# Side-chain changes in a minibinder against a bacterial globin domain

The starting design is an 88-residue minibinder that lays its third helix and a loop across a largely helical face of its target, a globin domain-containing protein from a Planctomycetaceae bacterium.

Target sequence: MDISASVPAIMSSKGCIIERFYDRMFAEHPELRRHFTNRDMRIQASMLTVALASVEAYYSHHFPATEHYLKVLGNRHFHEGVRPEDYPKFQTALLETLEDFFGDQWQPDLARQWKEALELAVQTMLEGYHKVYTM

Starting design: MKEIKKKLKKMVKIMKEINSILDDPNSYYLESLEKAVEKGELFKEKLDMIDAYVYQVEKLKDFLDEKGQKKIDKIIKIAKELSELLKQ

Computed backbone of the complex, before any changes:
Amino acid sequence: MDISASVPAIMSSKGCIIERFYDRMFAEHPELRRHFTNRDMRIQASMLTVALASVEAYYSHHFPATEHYLKVLGNRHFHEGVRPEDYPKFQTALLETLEDFFGDQWQPDLARQWKEALELAVQTMLEGYHKVYTM
Amino acid sequence: MKEIKKKLKKMVKIMKEINSILDDPNSYYLESLEKAVEKGELFKEKLDMIDAYVYQVEKLKDFLDEKGQKKIDKIIKIAKELSELLKQ
Repeated sequence: MDISASVPAIMSSKGCIIERFYDRMFAEHPELRRHFTNRDMRIQASMLTVALASVEAYYSHHFPATEHYLKVLGNRHFHEGVRPEDYPKFQTALLETLEDFFGDQWQPDLARQWKEALELAVQTMLEGYHKVYTM
Repeated sequence: MKEIKKKLKKMVKIMKEINSILDDPNSYYLESLEKAVEKGELFKEKLDMIDAYVYQVEKLKDFLDEKGQKKIDKIIKIAKELSELLKQ
């Protein structure tokens, strides 16, 4: 199973993976809760669900529109106080959550692809940190 | 050109319905296409965005309930029709 095939599997969990991700991230890094104060976590799960599809789409196809989306998302993170050093904490928690979800299907190639996709997405988001959003 | 604009407006309407179901107020693709419709910009330049959106929502389909899945099927059909018109 490659990264492209894994996205529908994630979506079939109906947000279960996303809930586990937030639980894991806040357990491992309680200080990150500051970015989610007064947030409806159902809305946050939906936003991350859309973002995960975009991460894979950019990795697999390099759509210019998806690149721009990630830069805009990065700019928003900057204005919301997300620091560059926060991203590795998100990435680790997400990869661990995916590993637990996929179990035996979490083969080395799938793990590598998700790691690379998240690294590319984070790099792209950081490029948007000081940009002015335009469309 | 008139038919392209009509289909794009219909696509935007369905995108709003999907975003409401997802509770995702930060839909970049919706904002970009709405601006293109308002400004009367060349829609052929938005083919990449339409392709990216279709790819992404097809992957999201299993996240949604049956009602949302029907909306995704509908928007994919409109997007394919729009892409064909824009390639002429």

Helix 3 of the binder runs from target F63 and A65, past target A53 and S54, to target M11 and K14. The loop after binder helix 1 reaches target R42, H68, Y69 and R76. All structures and binding effects here are computed predictions, not experimental findings. Each trial alters the working design, meaning the best binder so far.

## Trial 1. Positions 28 and 59

The changes are Y to W at position 28 and K to F at position 59. Loop residue Y28 rests against target H68, Y69 and M135, while K59, in helix 3, hydrogen-bonds to target S4 and touches V7 and P8. Predicted engagement is greatly reduced relative to the starting design, which is retained. The variant cannot be placed reliably on the target. Phenylalanine cannot make lysine's hydrogen bonds, but either change could be responsible.

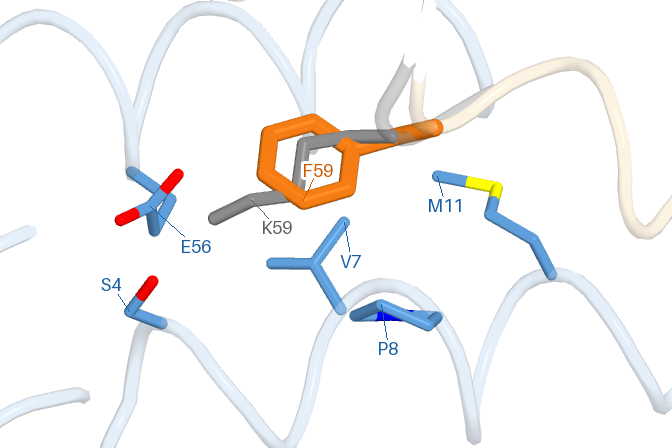
K to F at position 59 near target S4, V7 and P8, with the old side chain gray, the new one orange and target residues blue. These views use one predicted model apiece and draw its polar contacts as dashes; the text counts only contacts that most of the models share.

## Trial 2. Position 56

The change is Q to I at position 56 in helix 3, where glutamine touches target A53 and hydrogen-bonds to S54. With the working design as the baseline, this raises predicted affinity and is carried forward. Isoleucine gives up the hydrogen bond but covers target A53, S54 and A57. Binder Y29 now bonds to target S54, and binder Y55 to target H61. A nonpolar side chain probably suits this alanine-rich patch.

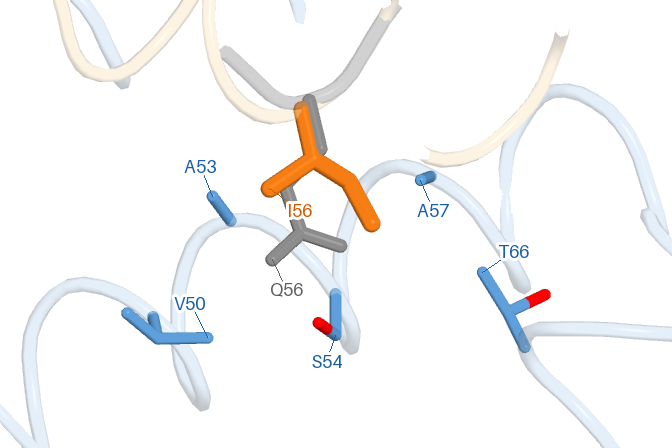
Q to I at position 56, with target A53, S54 and A57.

## Trial 3. Positions 52 and 59

This trial pairs A to Y at position 52 with K to W at position 59, both in helix 3. A52 touches target F63, and K59 engages target S4, V7 and P8. The predicted verdict is far worse binding, so neither is kept. The binder shifts, with Y52 bonding to the backbone of target A53 and S54 and W59 meeting target M11. The large rings may not fit the earlier arrangement, though their effects cannot be separated.

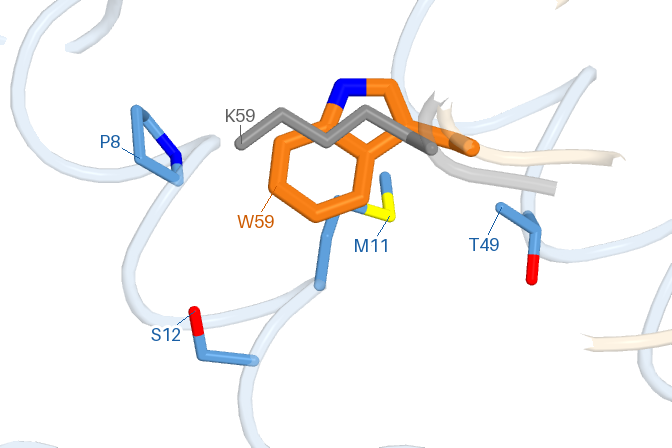
K to W at position 59, with target P8, M11 and S12.

## Trial 4. Position 28

The change is Y to F at position 28, where tyrosine lies against target H68 and Y69. When it comes to predicted binding, little moves, and tyrosine stays. Phenylalanine touches target V50 instead, and the hydrogen bonds gained in trial 2 disappear. The contacts do not explain why this costs so little.

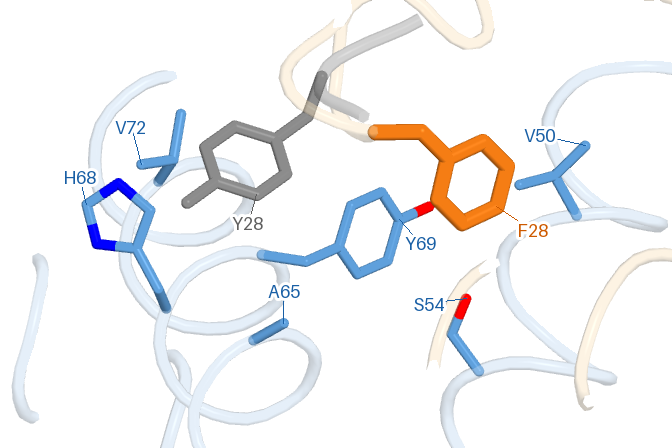
Y to F at position 28, with target V50, H68 and Y69.

## Trial 5. Positions 59 and 64

The changes are K to H at position 59 and L to I at position 64. K59 bonds to target S4, and L64, just beyond helix 3, makes a backbone hydrogen bond to target K14. Versus the working design, the variant is predicted to be the weaker binder and is dropped. Histidine still touches target V7 and P8 but no longer bonds to S4, while I64 only grazes target K14. Lost hydrogen bonding at either site could explain the decline.

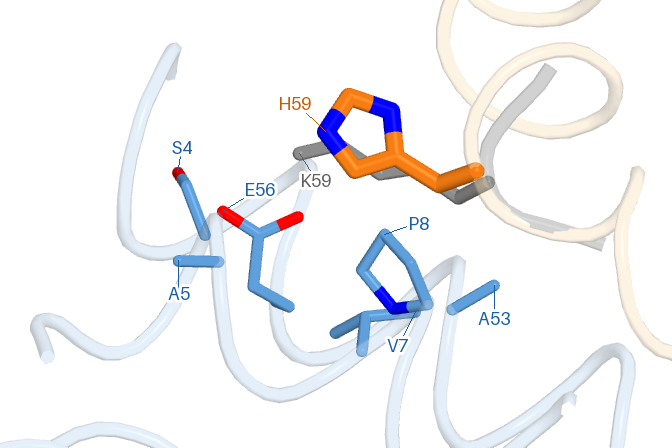
K to H at position 59, with target S4, V7 and P8.

## Trial 6. Positions 24 and 63

This trial combines D to Q at position 24 with F to Y at position 63. Loop residue D24 scarcely reaches target M47 and V50, while binder F63, in helix 3, lies against target M11, K14 and T49. The model suggests that affinity is higher than before, and both changes are adopted. Q24 hydrogen-bonds to target S46 and touches M47, while Y63 keeps the old ring's partners. The new contacts point toward the longer, neutral glutamine, but neither change is tested alone.

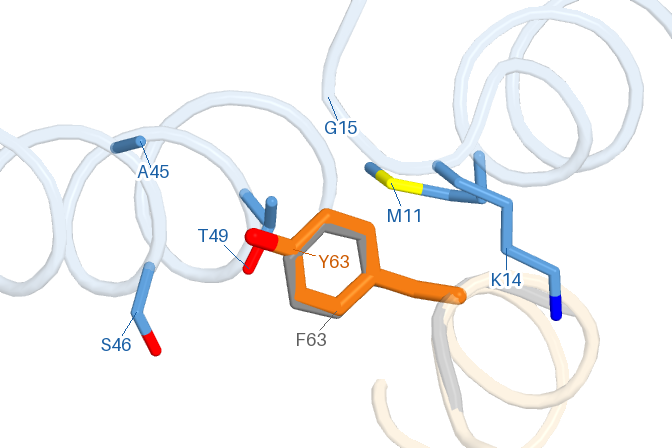
F to Y at position 63, with target M11, K14 and T49.

## Trial 7. Positions 49 and 56

The changes, both in helix 3, are M to A at position 49 and I to Q at position 56. M49 touches target A65, and I56 covers target A53 and S54. Predicted engagement is greatly reduced, and the working design stands. Alanine hardly reaches target A65, Q56 recovers its bond to target S54, and binder Q24 loses target S46. Undoing trial 2 probably contributes, and shortening the methionine may add to the loss.

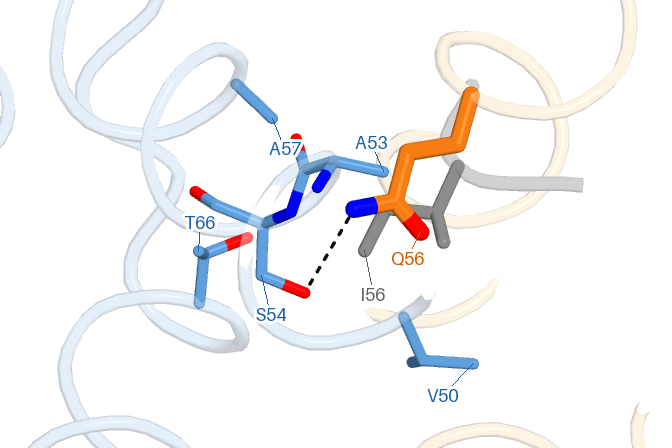
I to Q at position 56, with target A53, S54 and A57.

## Trial 8. Position 22

The change is L to N at position 22 in helix 1, whose backbone hydrogen-bonds to target S46. Against the working design, this lowers predicted affinity, so leucine stays. Asparagine preserves that bond, but binder Q24 loses its bond to the backbone of target S46. A polar replacement may unsettle the adjoining loop.

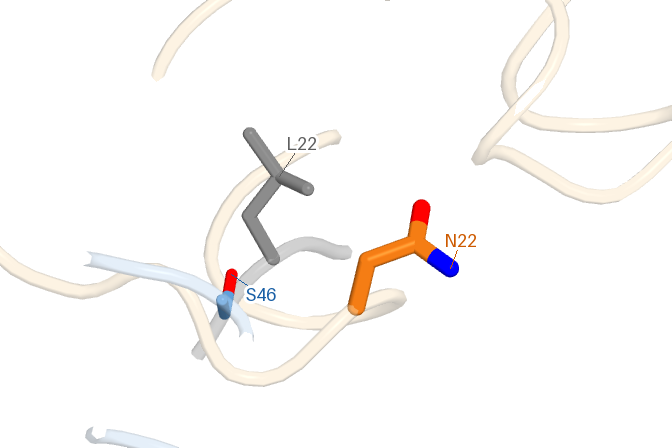
L to N at position 22, with target S46.

## Trial 9. Position 29

The change is Y to S at position 29 in the loop, where tyrosine touches target V50 and Y69 and hydrogen-bonds to S54. The prediction is better binding, and serine enters the working design. S29 only brushes target H68, but binder Y28 now bonds to target S54 and touches A65, and binder D23 meets target I43. Binder L22 and Q24 lose their bonds to target S46. Removing one ring plausibly lets its neighbor settle into a more favorable place.

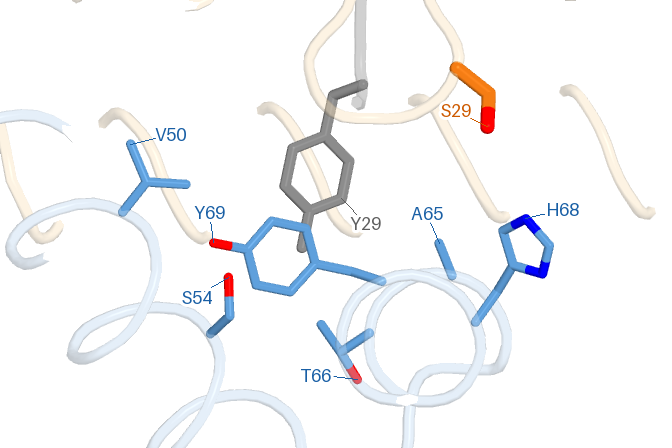
Y to S at position 29, with target V50, S54, H68 and Y69.

## Trial 10. Position 24

The change is Q to L at position 24, where glutamine now touches only target M47. Predicted binding gets worse, and glutamine is retained. Leucine touches target M47 and V50, and binder L60 gains target T49 and A53. These added contacts do not explain the loss, though this loop site may prefer a polar side chain.

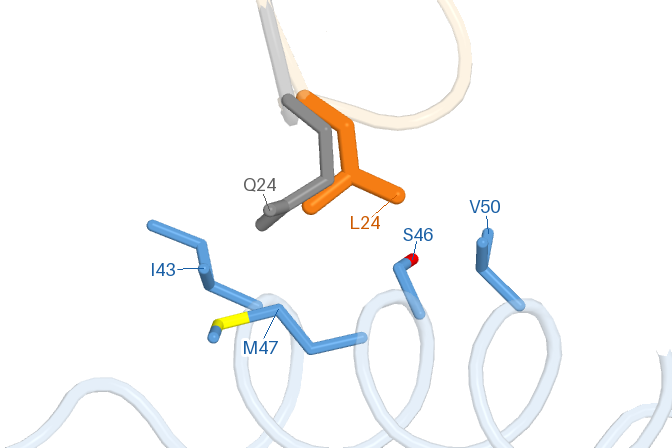
Q to L at position 24, with target M47 and V50.

## Trial 11. Position 18

The change is I to L at position 18, a helix 1 site with no persistent target contact. Versus the working design, the variant is predicted to bind about equally well and is not adopted. Leucine also makes no lasting contact, although binder L22 gains target V50 and binder D23 gains target S46. A conservative exchange away from the interface is probably easy to accommodate.

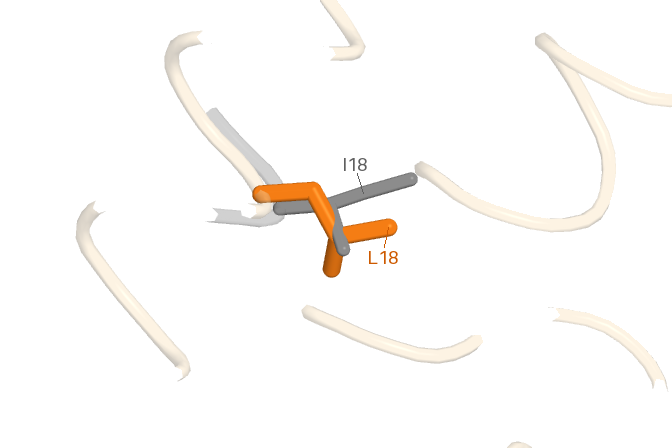
I to L at position 18, with no target residue near enough to draw.

## Trial 12. Positions 55 and 60

The changes, both in helix 3, are Y to Q at position 55 and L to W at position 60. Y55 hydrogen-bonds to target E56 and H61 and lies against A57 and F63, while L60 touches target M11 and V50. The model suggests that affinity is far lower than before, and both are discarded. No dependable bound arrangement emerges. Loss of the tyrosine's contacts, crowding by tryptophan, or both could be the cause.

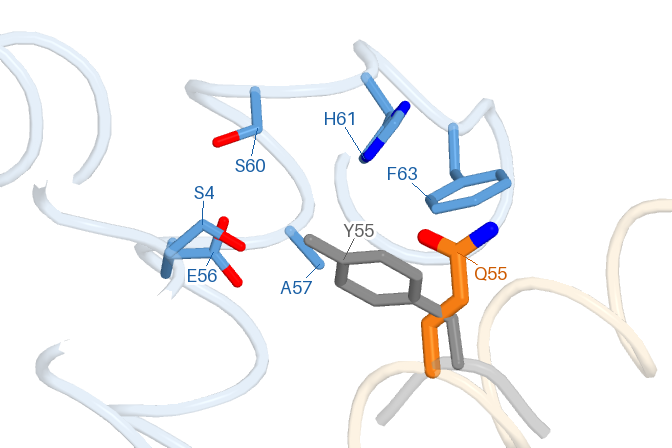
Y to Q at position 55, with target E56, A57, H61 and F63.

## Trial 13. Positions 24 and 52

This trial pairs Q to M at position 24 with A to V at position 52. Q24 touches target M47, and A52 touches target F63. Predicted engagement is sharply reduced, so the working design stands. The binder moves, with M24 against target M11 and V50, V52 against target F63 and T66, and Y28 no longer bonded to target S54. Valine may be too bulky here, or methionine may draw the loop elsewhere.

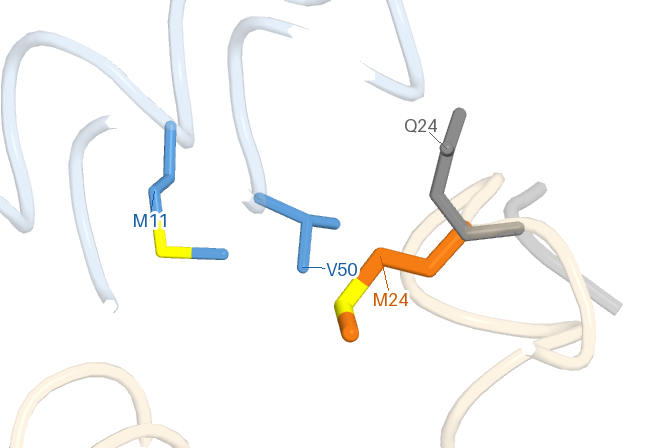
Q to M at position 24, with target M11 and V50.

## Trial 14. Position 62

The change is D to W at position 62, late in helix 3. Aspartate touches target M11 and hydrogen-bonds to S12, while its backbone bonds to target K14. The change keeps predicted affinity near baseline and is not carried forward. Tryptophan retains the backbone bond and lies against target P8 and S12. Contact from its broad ring may offset the lost side-chain bond.

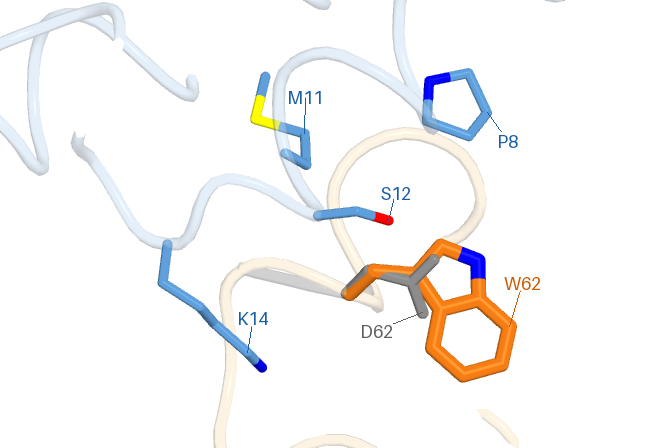
D to W at position 62, with target P8, S12 and K14.

## Trial 15. Positions 55 and 59

The changes are Y to T at position 55 and K to Y at position 59. Y55 bonds to target E56 and H61, and K59 to target S4. The predicted verdict is far worse binding, and neither is kept. In a shifted complex, threonine has no lasting target contact, while Y59 touches target V7, M11 and A53. Losing both sets of hydrogen bonds probably frees helix 3 to slide, though each change's share is unknown.

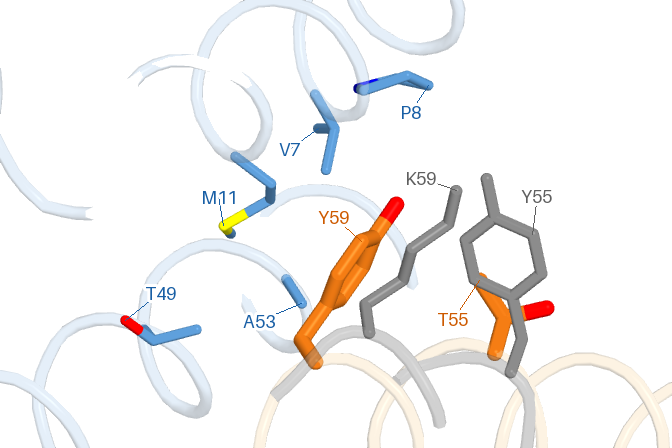
Y to T at position 55 and K to Y at position 59, with target V7, M11 and A53.

## Trial 16. Position 23

The change is D to P at position 23, a loop residue resting on target I43. As for predicted binding, it gets worse, so aspartate stays. Proline touches target S46 instead, and binder I56 loses target A53 while binder L60 gains it. Proline's restricted backbone may reshape the loop unfavorably.

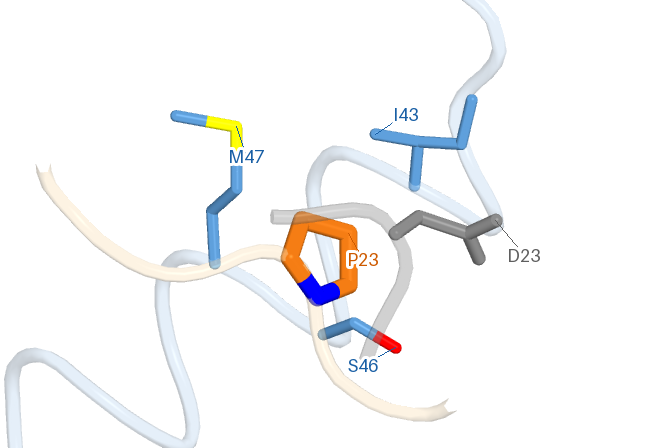
D to P at position 23, with target I43, S46 and M47.

## Trial 17. Positions 52 and 60

This trial combines A to V at position 52 with L to M at position 60. A52 touches target F63, and L60 touches target M11 and V50. Versus the working design, the variant is predicted to be much the weaker binder and is dropped. The binder is displaced, with V52 meeting target F63 and T66, M60 meeting target P8 and M11, and Y28 losing its bond to target S54. The resemblance to trial 13 casts suspicion on the branched valine.

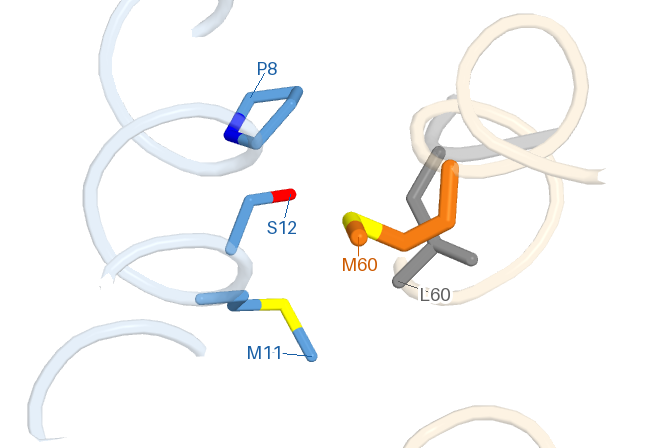
L to M at position 60, with target P8, M11 and S12.

## Trial 18. Position 55

The change is Y to Q at position 55 alone, replacing the ring that engages target E56, A57, H61 and F63. The model suggests that affinity is far lower than before, and tyrosine stays. The binder again has no reliable placement, so this change could by itself account for trial 12. Glutamine can form hydrogen bonds but probably cannot replace the ring's broad, rigid surface.

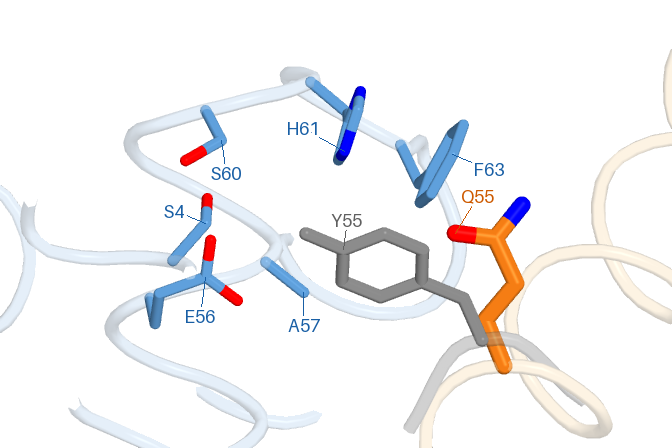
Y to Q at position 55, with target E56, A57, H61 and F63.

## Trial 19. Position 60

The change is L to M at position 60 alone, where leucine touches target M11 and V50. Predicted engagement is comparable to that of the working design, which is retained. Methionine keeps both partners and adds target T49 and A53, while binder K59 loses target V7. Either nonpolar side chain appears to fit, which points to valine, alone or in combination, as the difficulty in trial 17.

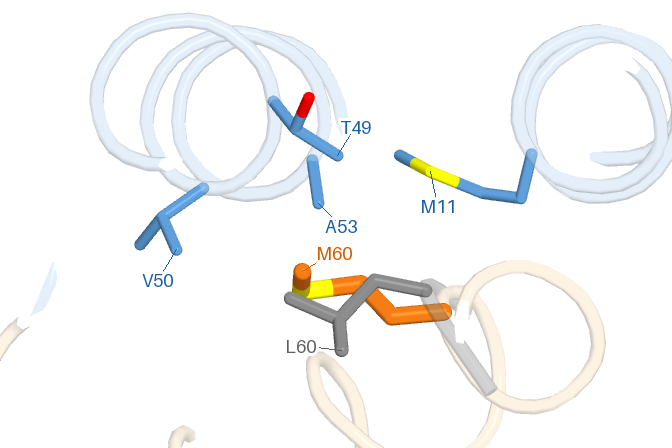
L to M at position 60, with target M11, T49, V50 and A53.

## The final design and what the target favors

The best design overall is the one from trial 9, which is predicted to bind far better than the start, with a confidently modelled interface. It carries D to Q at position 24, Y to S at position 29, Q to I at position 56 and F to Y at position 63.

Final design: MKEIKKKLKKMVKIMKEINSILDQPNSYSLESLEKAVEKGELFKEKLDMIDAYVYIVEKLKDYLDEKGQKKIDKIIKIAKELSELLKQ

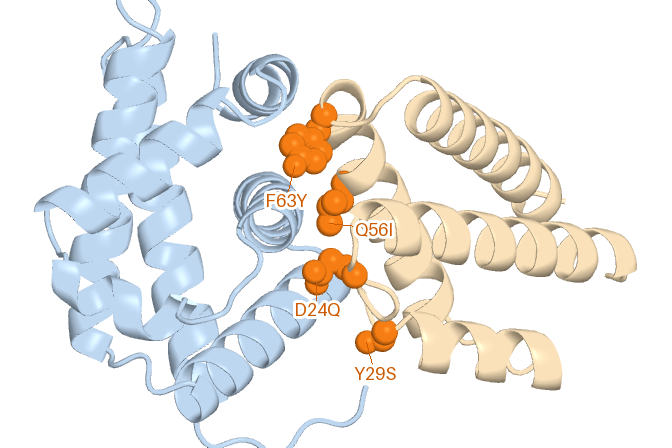
The final complex, with the target pale blue, the binder pale orange and side chains that differ from the start as orange spheres.

The predictions favor an interface carried by binder helix 3. The clearest preference is tyrosine at position 55, offering a ring to target A57 and F63 and hydrogen bonds to target E56 and H61. Nonpolar isoleucine suits position 56. Paired changes suggest, less firmly, keeping a small alanine at 52, methionine at 49 and lysine at 59 for bonding to target S4. Position 60 accepts leucine or methionine, and 62 accepts aspartate or tryptophan, while an aromatic ring at 63 covers target M11, K14 and T49.

In the binder loop, the predictions favor a small serine at 29, which appears to let Y28 reach target S54, and glutamine over leucine at 24. They argue against asparagine at 22, proline at 23, probably larger residues at 52 and rings at 59, and above all the loss of the tyrosine at 55.